# Fitting a nanobody to a Helicobacter M67 metallopeptidase

Greasy side chains gain from being buried, but polar groups buried alongside them need new partners to replace the water they lose. This site on a Helicobacter M67 family metallopeptidase poses both problems, with hydrocarbon, polar side chains and backbone spread over a helix and nearby strands and loops.

Target sequence: MCLKLSTQHYQALLEHATKDSKLECCGYLLGYSQQNQNILNSIYPMRNAHSFPQTHFAFVPQEQLQVFHHCKSQNLQIIGIYHSHPSSPPIPSKEDLRFAYFEELSFLIISLQYGINLASYRISHNHTREERIEILGNSLR

Starting nanobody: QVQLVESGGGLVQVGGSLRLSCVVSGSISGIGLLGWYRQAPGKRREMVADILSSGREIYAGSVKGRFTISRDNAKKTSYLQMNNVKPEDTGVYYCRLLLGEPYWGQGTQVTVSS

Structures and outcomes here are all predictions, with no experimental affinity data behind them. Numbering runs sequentially along each chain, without an antibody scheme. Each mutant is made from, and compared with, the best design so far, called the parent.

## 1. What does L98P do in CDR3?

The mutant ranks far worse, with no reliable bound pose. In the parent, L98 rests against the target's I116 and L118, while its backbone hydrogen-bonds to the target's Y10. Proline has a shorter reach, lacks a backbone NH and constrains the loop, so it may compromise both roles.

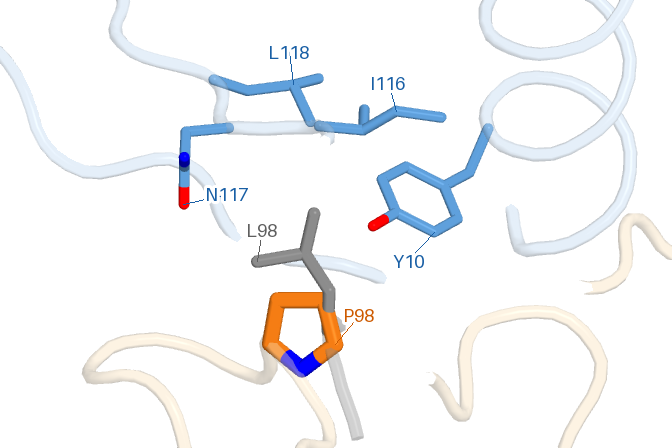
L98P overlaid on the parent's pose near target Y10, I116, N117 and L118, with the old side chain gray, the new one orange and target residues blue. Throughout, dashed lines are the polar contacts of just the one model drawn; the text goes by what most predictions agree on, which may be fewer bonds.

## 2. How does G100E fare nearby?

Computed binding drops sharply, and the model cannot place the nanobody with confidence. G100 only grazes the target's Y10, I133 and I135. Glutamate probably brings too much bulk or charge to this largely hydrophobic patch.

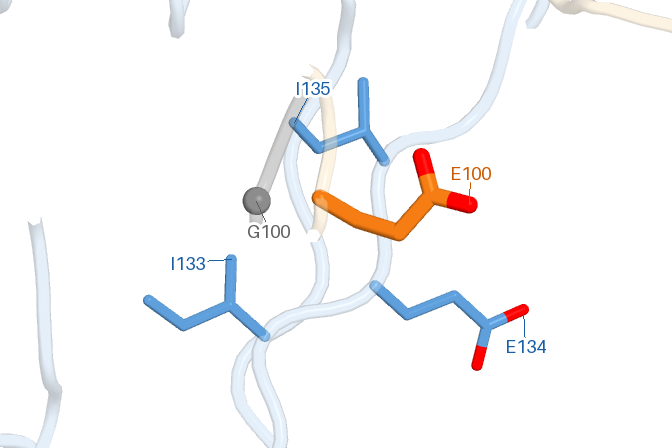
G100E overlaid on the parent's pose, beside target I133, E134 and I135.

## 3. What happens when G30S, I58L, L99F and G100S come together?

This mutant ranks better and becomes the parent. In CDR3, F99 keeps the leucine's contact with target I135 and also reaches target T7, while S100 brushes the target from I133 to I135. In CDR2, L58 holds on to target T18 and adds target I116. S30 in CDR1 comes just within reach of target T7 and N138.

Elsewhere, the nanobody's D50 gains a hydrogen bond to the target's I116 backbone, and its R56 loses one to the T18 backbone. Broader hydrophobic coverage may explain the gain, but this mutant cannot assign it to any one swap.

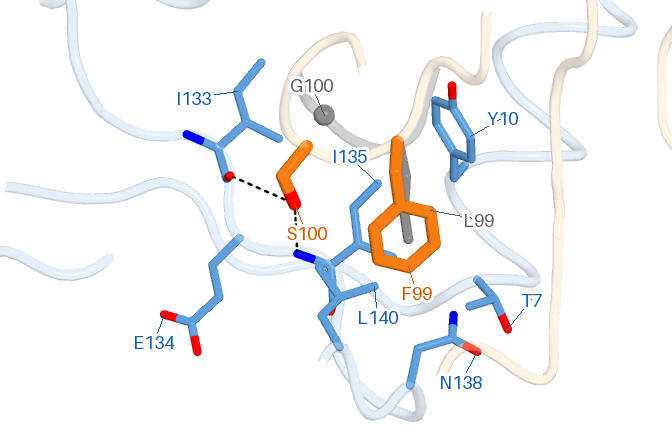
L99F and G100S among target T7, Y10, I133, E134, I135, N138 and L140.

## 4. Where do S30R, D50F, L52H and F99I lead?

Together they rank far worse, leaving no dependable pose. D50F removes the group that bonds to the target's I116 backbone, and L52H puts a polar ring where leucine meets target L14 and E15. F99I gives up the aromatic ring lying against target T7 and I135, while S30R adds charge at the rim. Any of these could contribute.

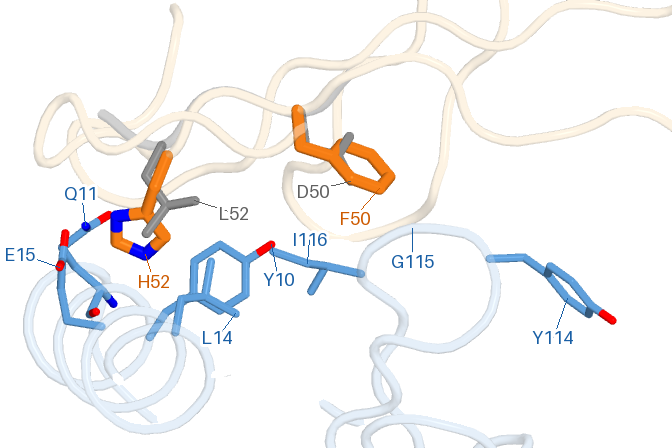
L52H and D50F overlaid on the parent's pose, with target Y10, Q11, L14, E15 and Y114 to I116.

## 5. What does L98F make of the space in CDR3?

Computed binding falls steeply, and no convincing complex emerges. Phenylalanine keeps the hydrophobic character and backbone NH of L98, which contacts target I116 and Y10, but its ring is wider and rigid. With proline also faring poorly, this spot seems to select for leucine's shape.

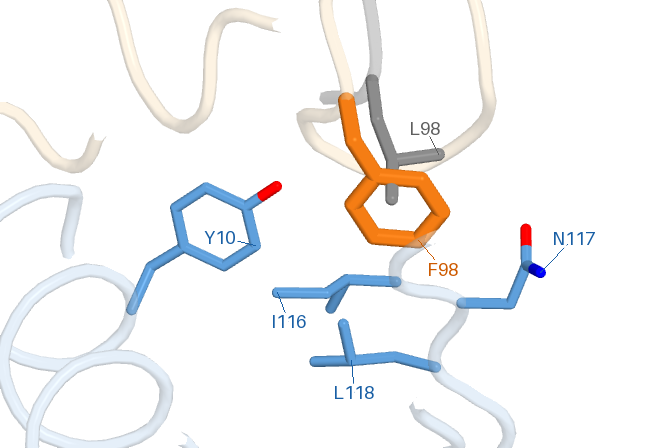
L98F beside target Y10, I116, N117 and L118.

## 6. How does S100N compare with its parent?

It ranks worse. N100 settles against target I135, whereas serine only skims that strand, so closer contact is no guarantee of improvement. An amide pressed onto hydrocarbon may lose water without finding a partner. Like the glutamate result, this suggests that position 100 should stay small.

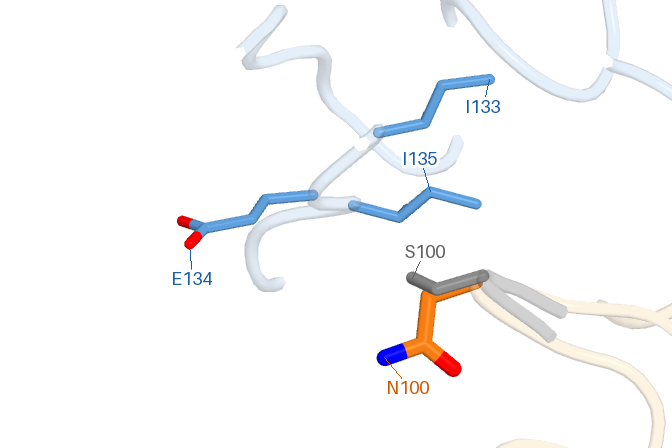
S100N next to target I133, E134 and I135.

## 7. What comes of L52F in CDR2?

The mutant ranks far below the parent, and its placement on the target is uncertain. L52 lies against the target helix at L14 and E15, and a phenyl ring may be too large for that gap. The earlier mutant carrying histidine here fits this reading, though it had other swaps too.

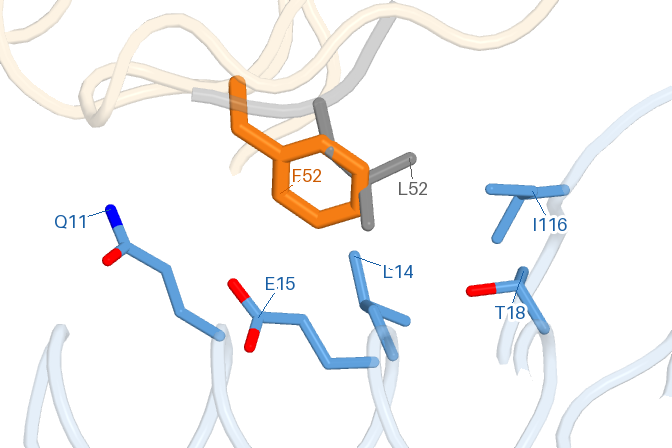
L52F among target Q11, L14, E15, T18 and I116.

## 8. What does L33V change in CDR1?

Computed binding goes up, and V33 is carried forward. Valine preserves leucine's contact with target I116 despite being a carbon smaller. Meanwhile the nanobody's S100 now nestles against target I135, suggesting that less bulk in CDR1 lets CDR3 seat more closely.

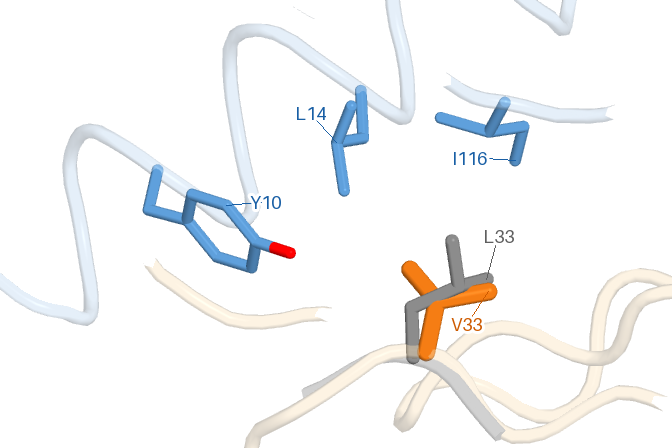
L33V near target Y10, L14 and I116.

## 9. Does P102D matter in CDR3?

It ranks far worse. P102 has no lasting contact with the target, and D102 merely brushes target N117, so the contacts do not explain the loss. Proline's rigidity may help hold CDR3 in shape, or the new charge may be unwelcome.

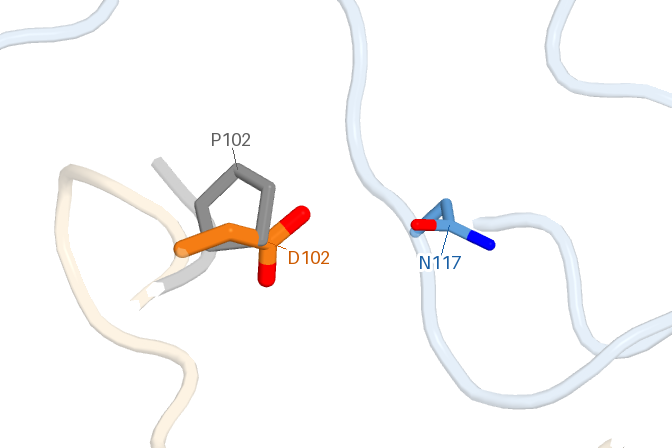
P102D beside target N117.

## 10. What follows from R56G in CDR2?

Computed binding goes down by a wide margin. R56 forms a salt bridge with target E15, and both hydrogen-bonds to and leans on target T18. Glycine keeps none of this. Arginine's long stem and charged tip appear well matched to this stretch of helix.

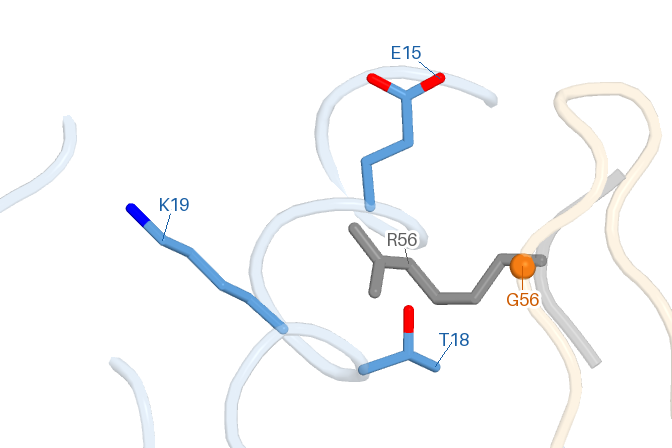
R56G facing target E15, T18 and K19.

## 11. What does L58I do on its own?

Restoring the original isoleucine ranks worse, which supports keeping leucine. Both isomers touch target T18 and I116, but in the mutant the framework residue M47 loses contact with target Y114. Branching closer to the backbone may subtly alter how the neighboring surface fits.

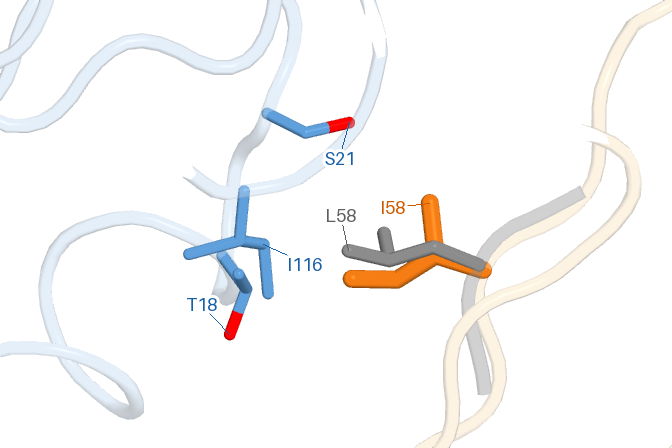
L58I with target T18, S21 and I116.

## 12. How does R96S play out at the base of CDR3?

The ranking is far worse, and the model finds no trustworthy pose. R96 hydrogen-bonds to the target's I116 backbone and to its N117. Serine can also donate a hydrogen bond, but is probably too short to reach these partners.

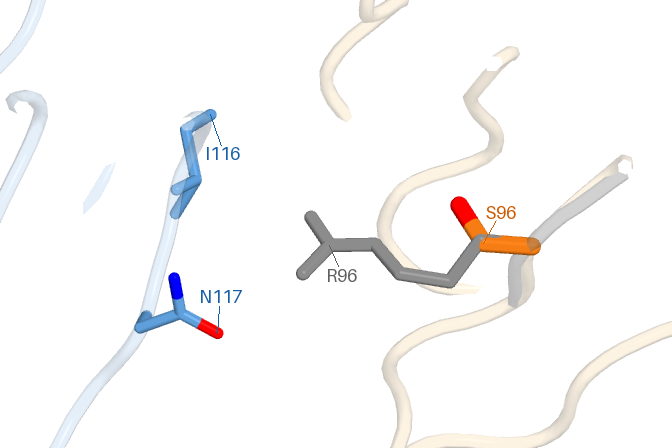
R96S overlaid on the parent's pose, near target I116 and N117.

## 13. What is the effect of I31G in CDR1?

The mutant ranks better and takes over as parent. I31 presses on target T7, while glycine only skims target T7, Y10 and Q11. The nanobody's F99 also loses its contact with T7.

The gains lie elsewhere: V33 now meets target Y10, F99's backbone hydrogen-bonds to that tyrosine, and S100 bonds to the target's I133 backbone. Removing the side chain, or freeing the backbone, seems to let both loops settle more favorably.

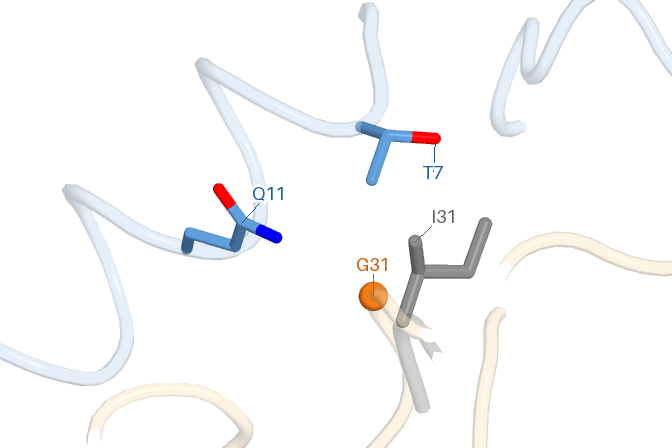
I31G beside target T7 and Q11.

## 14. What difference does V33I make?

Computed binding declines sharply. I33 keeps valine's contacts with target Y10 and I116 and adds target L14. However, the nanobody's L52 loses target E15, L98 loses target I116, and S100 loses its bond to the I133 backbone. The extra carbon may act as a wedge, consistent with valine also outranking leucine here.

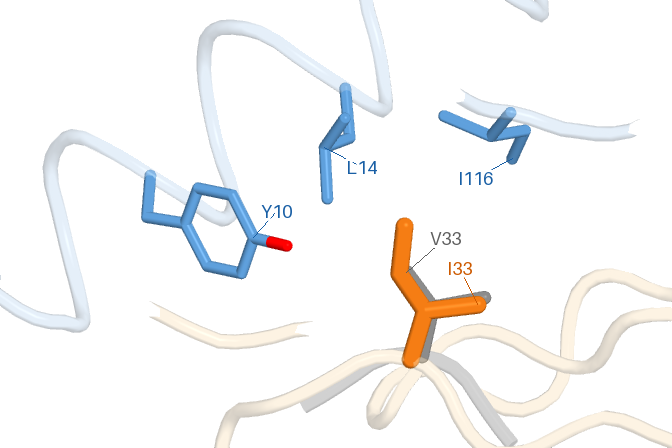
V33I among target Y10, L14 and I116.

## 15. What does S27R do at the edge of CDR1?

The ranking is essentially unchanged, so the parent stays. S27 hardly reaches target S139, whereas R27 hydrogen-bonds to the backbone of target L140 and R141 and lies against R141. These residues end the chain and may be too mobile or exposed for the contacts to be worth much.

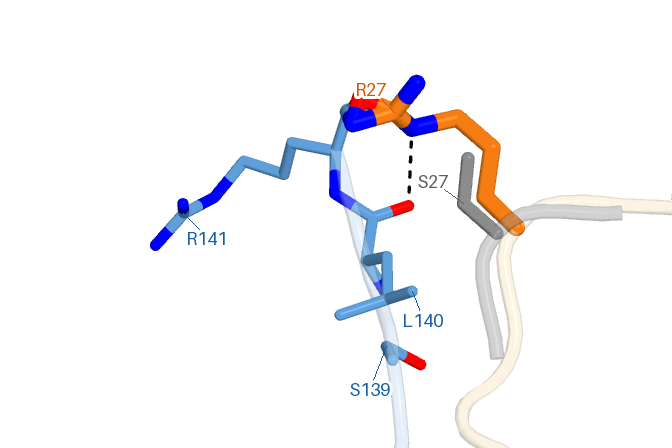
S27R near target S139, L140 and R141.

## The best design and what this target wants

The best design is mutant 13, which carries G30S, I31G, L33V, I58L, L99F and G100S. It ranks far better than the starting nanobody, and its interface is predicted with confidence.

Final nanobody: QVQLVESGGGLVQVGGSLRLSCVVSGSISSGGVLGWYRQAPGKRREMVADILSSGRELYAGSVKGRFTISRDNAKKTSYLQMNNVKPEDTGVYYCRLLFSEPYWGQGTQVTVSS

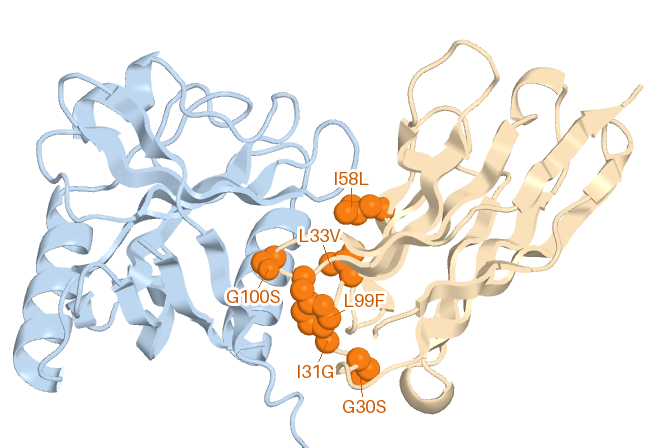
The whole final complex, with the target pale blue, the nanobody pale orange and side chains that differ from the start as orange spheres.

The predictions favor closely sized hydrophobic side chains around the target's Y10, L14, I116 and T18: valine at nanobody position 33 and leucine at 52, 58 and 98. F99 covers target Y10 and I135, though its contribution is never isolated. Small residues are preferred at 31, where glycine accompanies better contacts elsewhere, and at 100, where serine fits along the target's I133 strand.

They also favor keeping the long polar reach of both R56, toward target E15 and T18, and R96, toward target N117 and the I116 backbone. The nanobody's D50, S53 and S54 supply further hydrogen bonds, though none is tested alone.

The swaps to avoid, by these predictions, are phenylalanine at 52 or 98, proline at 98, extra bulk at 33, larger polar residues at 100, shortened side chains at 56 or 96, and aspartate in place of P102. A new contact is best judged by what happens to the rest of the modelled interface.